User: What surface does the binder cover on this blue (type 1) copper domain-containing protein from Nitrosopumilus sp. b3? The binder is a 64-residue minibinder.

Target: MFVVSLLTIMQDVSAETFDIVIPVGSVDPKSPFHFIPSELTVSVGDKIRWINFDDVSHTATSGSFQGGPNGIFNSGLLENSEVFSYQTKSSDIGTLTYYCTLHPWMNGILCVGS

Starting binder: GSEKLSSKEKSRILRQAIRQLRKMLKKLSREEKKAGKEKAKEIREKKKMARKMIRLLKKKLAAQ

In silico complex, binder last:
Amino acid sequence: MFVVSLLTIMQDVSAETFDIVIPVGSVDPKSPFHFIPSELTVSVGDKIRWINFDDVSHTATSGSFQGGPNGIFNSGLLENSEVFSYQTKSSDIGTLTYYCTLHPWMNGILCVGS
Amino acid sequence: GSEKLSSKEKSRILRQAIRQLRKMLKKLSREEKKAGKEKAKEIREKKKMARKMIRLLKKKLAAQ
Repeated sequence: MFVVSLLTIMQDVSAETFDIVIPVGSVDPKSPFHFIPSELTVSVGDKIRWINFDDVSHTATSGSFQGGPNGIFNSGLLENSEVFSYQTKSSDIGTLTYYCTLHPWMNGILCVGS
Repeated sequence: GSEKLSSKEKSRILRQAIRQLRKMLKKLSREEKKAGKEKAKEIREKKKMARKMIRLLKKKLAAQ
């Protein structure tokens, strides 16, 4: 019992799920809110979900508009109410930028710690 | 790949986003009190936009 309980506790503590909202109206370049939160700090192994609440389709694509996609993650097209999930890896430690490839003014930051 | 969430889970996530914006408003209010004239103006604009976004998220939440 004790060994199983310890392993269970360690697994629960080491992995969390974080949600990033793409809000209604996020397509508007005048809005300061495209991803909520716009900067998120997580640990290696945590899971991040993007949920599109906007009426317009979006992506969550690692990279930047200037540099283009960098291949770490890409949701593809997310319609209203659709979700994309990504689990961070040790190679992600540091700062990752991401953006919507359809609306490059929409960007966010993930800070991944060990 | 993409998936869809239940109405119950969408509501939970929307409430979480609203809480995050309310926390940001409290932090911005503290920063506004310490700021000089130009910075305080920028903070007030960001607060106005955060309140607008909270209203939009509440509307979406009510539609769930």

Reply: Its two helices and N-terminal loop cover target strands carrying D19, V21, R49, I51 and V83, and loops carrying P23, F33, I36 and F53. Every structure and outcome here is a computed prediction, not a laboratory measurement.

User: Binder M53, in helix 2, packs against target P23 and F33. Give me a call on M53L: keep, cut, or indifferent?

Reply: Cut; predicted binding worsens. Leucine touches the same residues, so its branched shape may simply fit less well than flexible methionine.

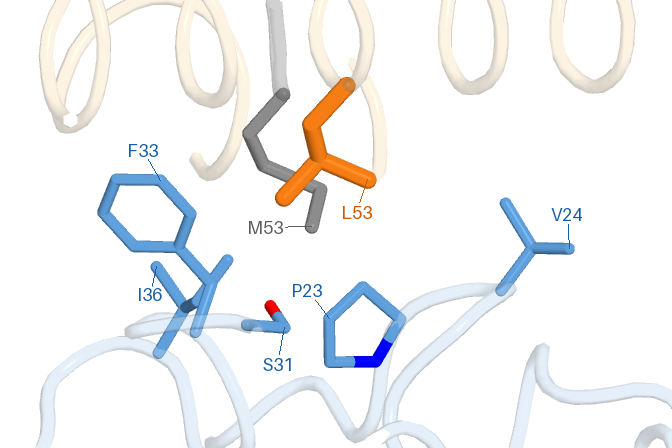
M53L beside target P23, F33 and I36, with the old side chain gray, the new one orange and target residues blue. Throughout, dashed lines are the polar contacts of just the one model drawn; only those that persist from model to model count as bonds in the text.

User: E3, in the binder's loop, packs on target V83 and shares a backbone hydrogen bond with it. E9, in helix 1, forms a salt bridge with target R49. Should I expect E3N with E9Q to leave binding intact?

Reply: Expect a large change for the worse. N3 keeps only the backbone bond, and Q9 has no steady contact. Losing the charge pair plausibly hurts, though neither mutation is tested alone.

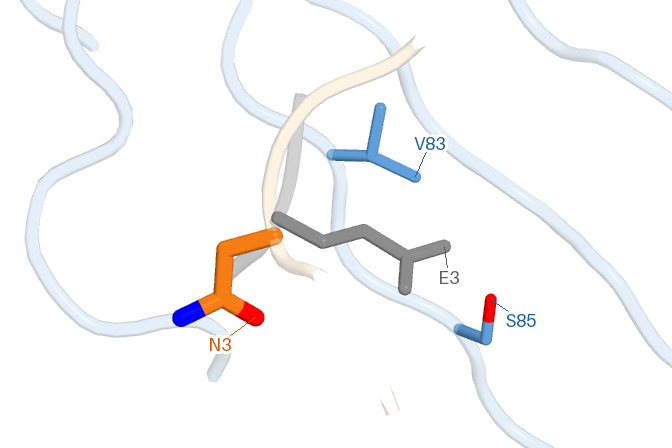
E3N with target V83 and S85.

User: L21, in helix 1, rests against target F33 and I36. Rate L21D.

Reply: Most likely very harmful. Aspartate reaches the same residues, but burying a charge against hydrophobic side chains probably costs hydration without supplying a partner.

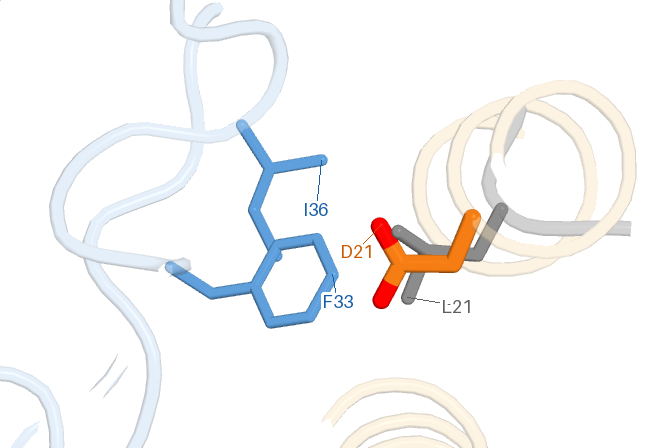
L21D with target F33 and I36.

User: In helix 1, I13 contacts target D19, I51 and F53, and L14 also meets F53. What happens to affinity with I13V and L14A?

Reply: Predicted affinity falls sharply, and no reliable binding pose emerges. Shrinking both side chains may leave too little to cover the target's F53.

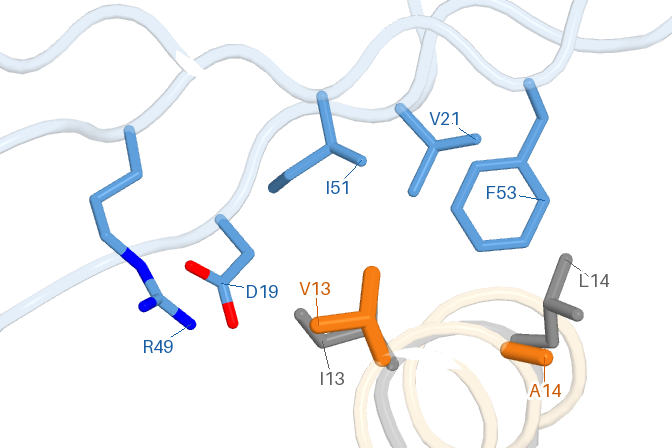
I13V and L14A with target D19, I51 and F53.

User: K10, in helix 1, lies against target F53 and hydrogen-bonds to S81. Keep or cut K10M?

Reply: Cut; predicted binding is far worse. Methionine retains the F53 contact but loses the hydrogen bond, and binder L5 leaves target I51. Lysine may suit this spot by combining a nonpolar stem with a polar tip.

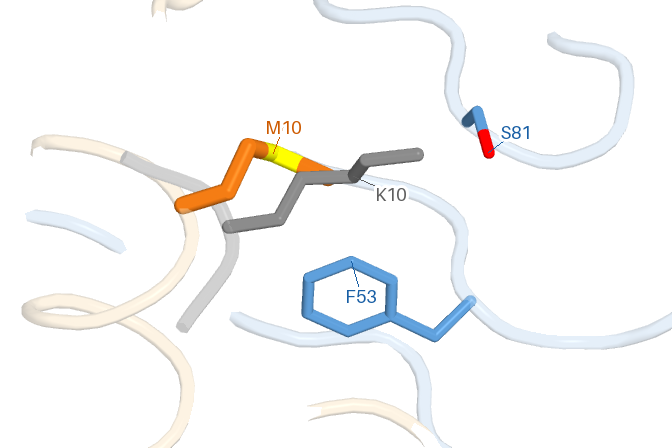
K10M with target F53 and S81.

User: Loop residue K4 touches target S81 and E82, while A17 in helix 1 meets target V21. Should I expect K4T with A17I to change binding?

Reply: Yes, much for the worse, with no dependable pose predicted. Isoleucine could crowd a space that fits alanine, but K4T may contribute.

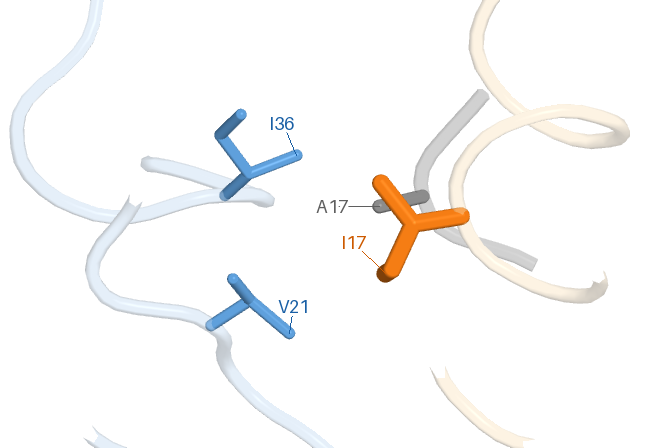
A17I with target V21 and I36.

User: Rate E3L with I13L, replacing the residues on target V83 and on D19, I51 and F53, respectively.

Reply: Very harmful, most likely; the prediction cannot settle on a placement. Leucine is as large as isoleucine, so branching may matter at position 13, although E3L clouds that reading.

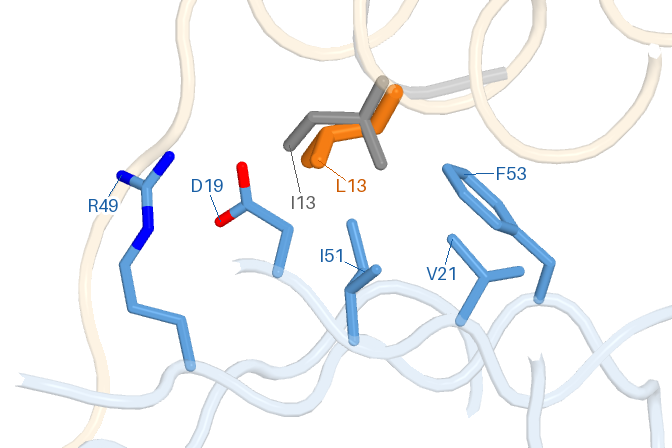
I13L with target D19, I51 and F53.

User: What happens to affinity with K10A and R19K? K10 meets target F53 and S81; binder R19, in helix 1, has no steady contact.

Reply: Predicted affinity falls. A10 still touches F53 but cannot bond to S81, and K19 stays unengaged. Methionine fares worse than alanine at position 10, so lost bulk seems an incomplete explanation.

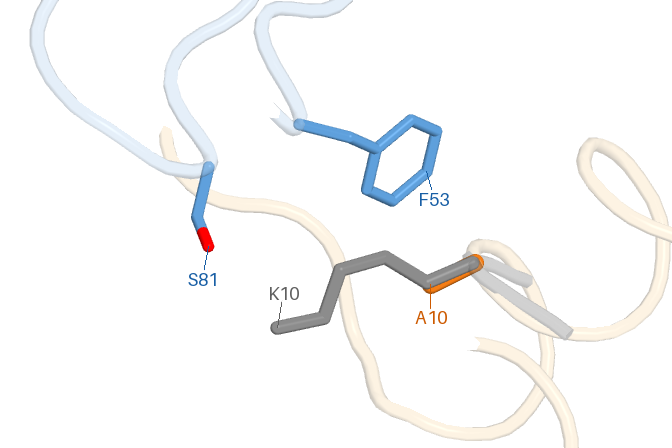
K10A with target F53 and S81.

User: Give me a call on E3W alone, at the loop position paired with target V83.

Reply: Cut; predicted binding worsens. Tryptophan keeps both V83 interactions and adds target S85, while binder K4 loses target S81. These contacts don't clearly explain the decline.

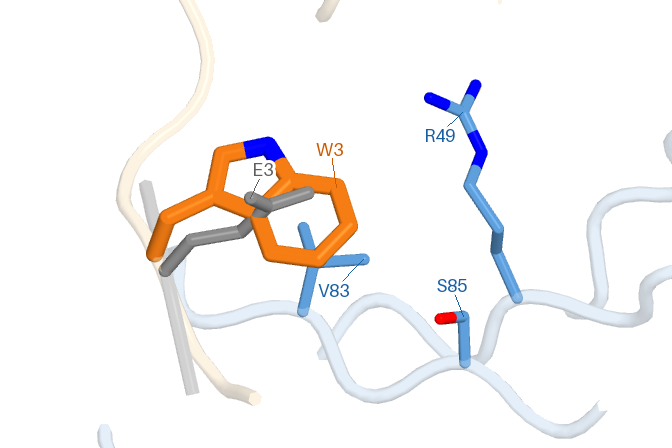
E3W with target R49, V83 and S85.

User: A17 sits on target V21, and M53 on target P23 and F33. Should I expect A17V with M53H to leave binding intact?

Reply: No, predicted binding is much worse. V17 adds target I36. H53 gives up P23, packs on G25 and F33, and hydrogen-bonds to S31 and the target's V24 backbone. Crowding at 17 or polarity at 53 could outweigh those gains.

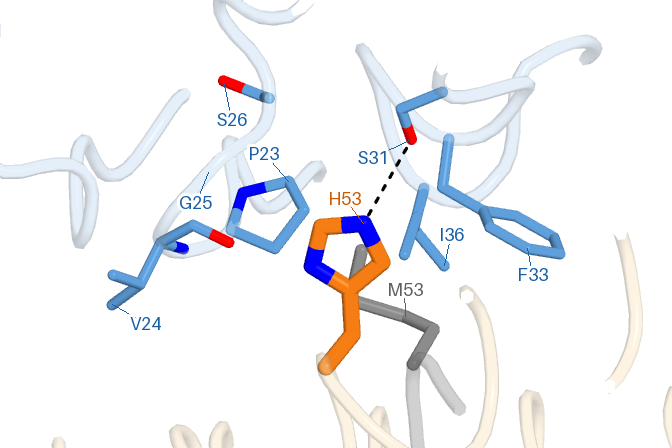
M53H with target P23, V24, G25, S31 and F33.

User: K46, in helix 2, makes no steady target contact. Rate K46T.

Reply: Beneficial, most likely, and this variant becomes the baseline. Threonine only grazes target P32 and F33. A short, uncharged side chain may sit more comfortably there, but such faint contacts explain little.

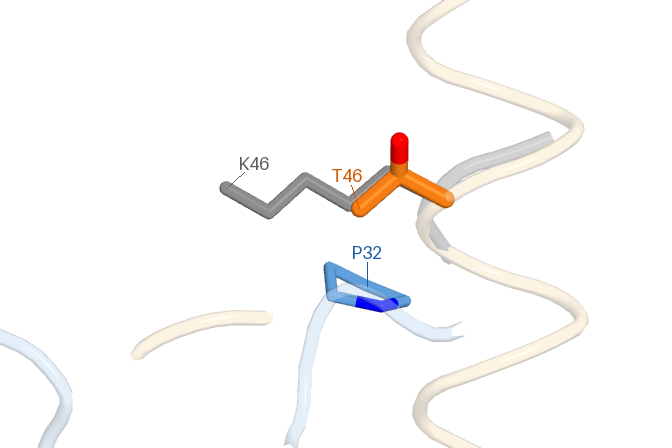
K46T with target P32.

User: In this baseline, loop residue S2 brushes target E82 and V83, and M24 in helix 1 packs on target F33. What happens to affinity with S2D and M24E?

Reply: Predicted affinity falls. D2 just skims V83, and E24 has no steady contact. Losing nonpolar cover on F33 is a plausible cause, as is putting an acid near E82.

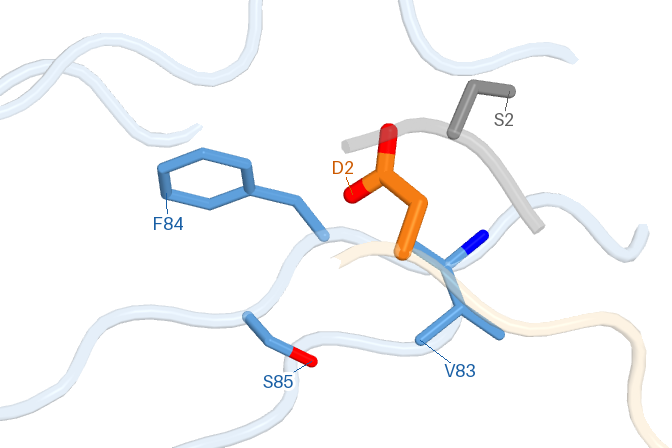
S2D with target V83, F84 and S85, the old binder laid onto the new pose.

User: E3 pairs with target V83, and nearby L5 packs on target I51 and V83. Keep or cut E3D with L5E?

Reply: Cut; predicted binding worsens greatly, leaving no trustworthy pose. Charging a hydrophobic contact at position 5 may unseat the loop, though E3D could share the blame.

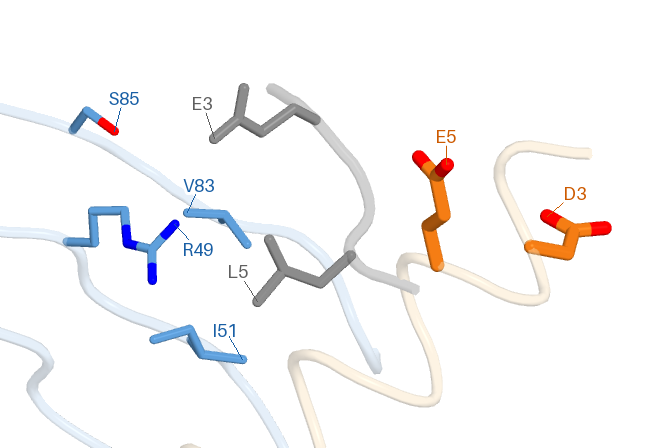
E3D and L5E with target R49, I51 and V83, the variant laid onto the earlier design's pose.

User: Q20, in helix 1, lightly touches target I36 and P37. K52, in helix 2, has no steady contact. Should I expect Q20I with K52E to change binding?

Reply: Yes, for the better in the prediction, and both join the baseline. I20 packs against I36 and P37, while E52 stays unengaged. Better hydrophobic packing is a natural explanation, but the charge reversal could also help.

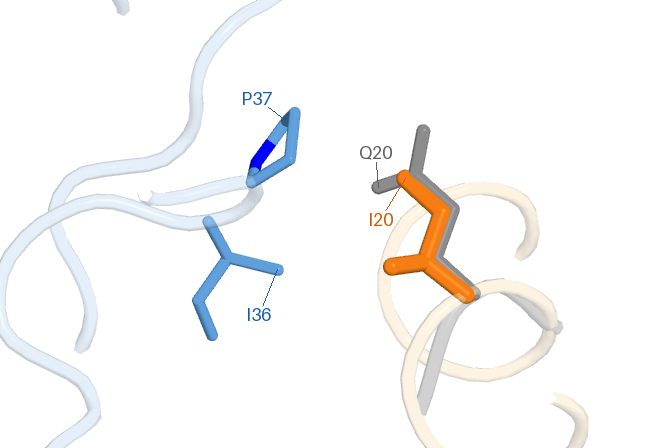
Q20I with target I36 and P37.

User: Rate I13V with I20M. I13 covers target D19, I51 and F53; I20 covers I36 and P37.

Reply: Most likely very harmful. V13 loses F53, while M20 and binder M53 both lose I36. Thinner packing on two hydrophobic patches probably explains it, even though binder K10 regains its bond to target S81.

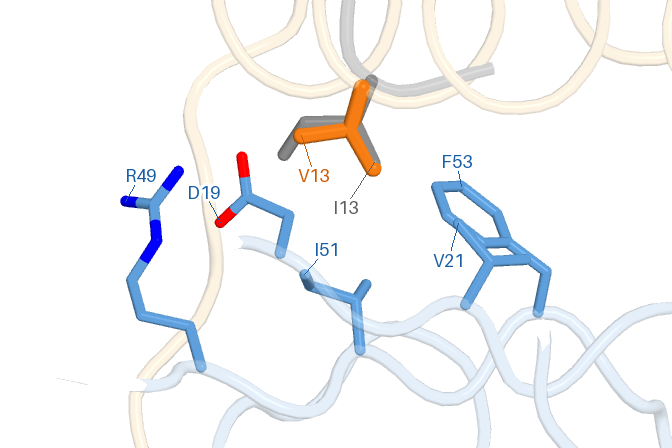
I13V with target D19, I51 and F53.

User: S2 now rests on target E82, and I13 on D19, I51 and F53. What happens to affinity with S2A and I13Q?

Reply: Predicted affinity drops steeply, with no convincing pose. A polar amide probably suits I51 and F53 poorly, though S2A is not tested separately.

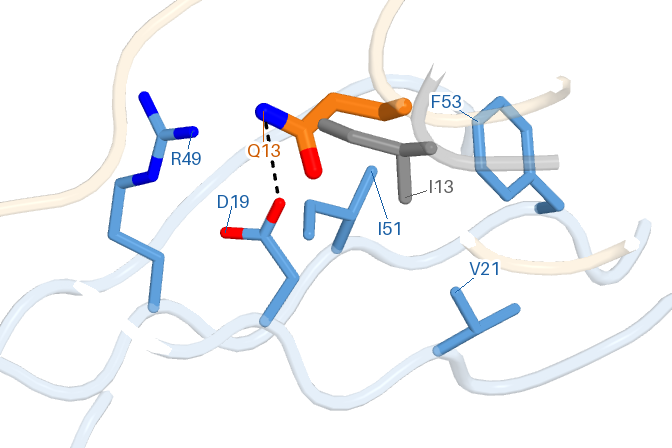
I13Q with target D19, I51 and F53.

User: In the baseline, K10 packs on target F53, and binder M53 on target P23, F33 and I36. Your call on K10S with M53K?

Reply: Cut; predicted binding worsens. S10 keeps target F53, but binder I13 loses it. K53 retains P23 and F33 and hydrogen-bonds to the target's V24 backbone, yet loses I36. The new bond may not repay the lost packing.

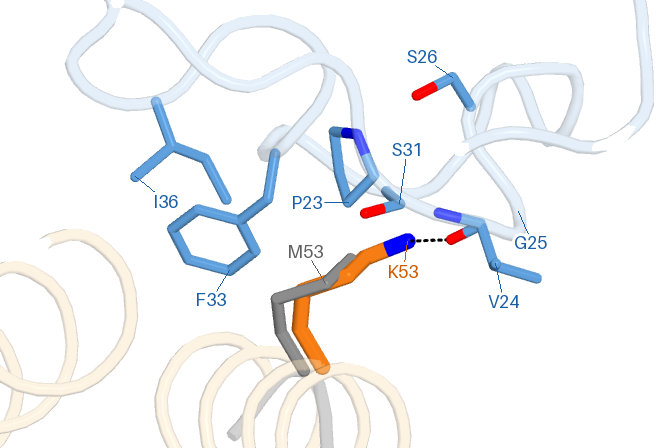
M53K with target P23, V24, F33 and I36.

User: Which design is best overall, and what does this target want?

Reply: The best carries K46T, Q20I and K52E. It has a confidently modelled interface and is predicted to bind better than the start.

Final binder: GSEKLSSKEKSRILRQAIRILRKMLKKLSREEKKAGKEKAKEIRETKKMAREMIRLLKKKLAAQ

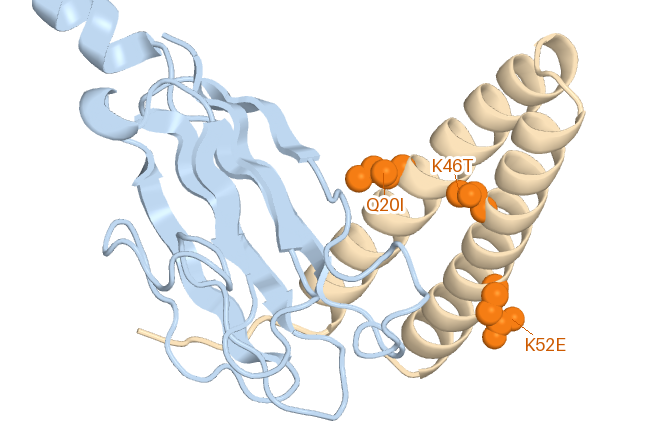
The whole final complex, target pale blue and binder pale orange, with side chains that differ from the start as orange spheres.

The predictions favor closely fitted hydrophobic cover on two patches. Around target I51 and F53, they favor binder L5, I13 and L14, with lysine at 10. Around target F33, I36 and P37, they favor I20, L21, M24 and M53, with short threonine at 46 near the edge. Small alanine appears to suit position 17, against target V21.

The favored design also keeps salt bridges from binder E9 to target R49 and binder R12 to target D19, plus E3's backbone pairing with target V83. Preferences at 3, 10, 21, 46 and 53 have support from single mutations; the others are less certain.

The predictions argue against putting charges in place of hydrophobic contacts, reshaping I13, enlarging A17, or trading packing at binder position 53 for hydrogen bonds.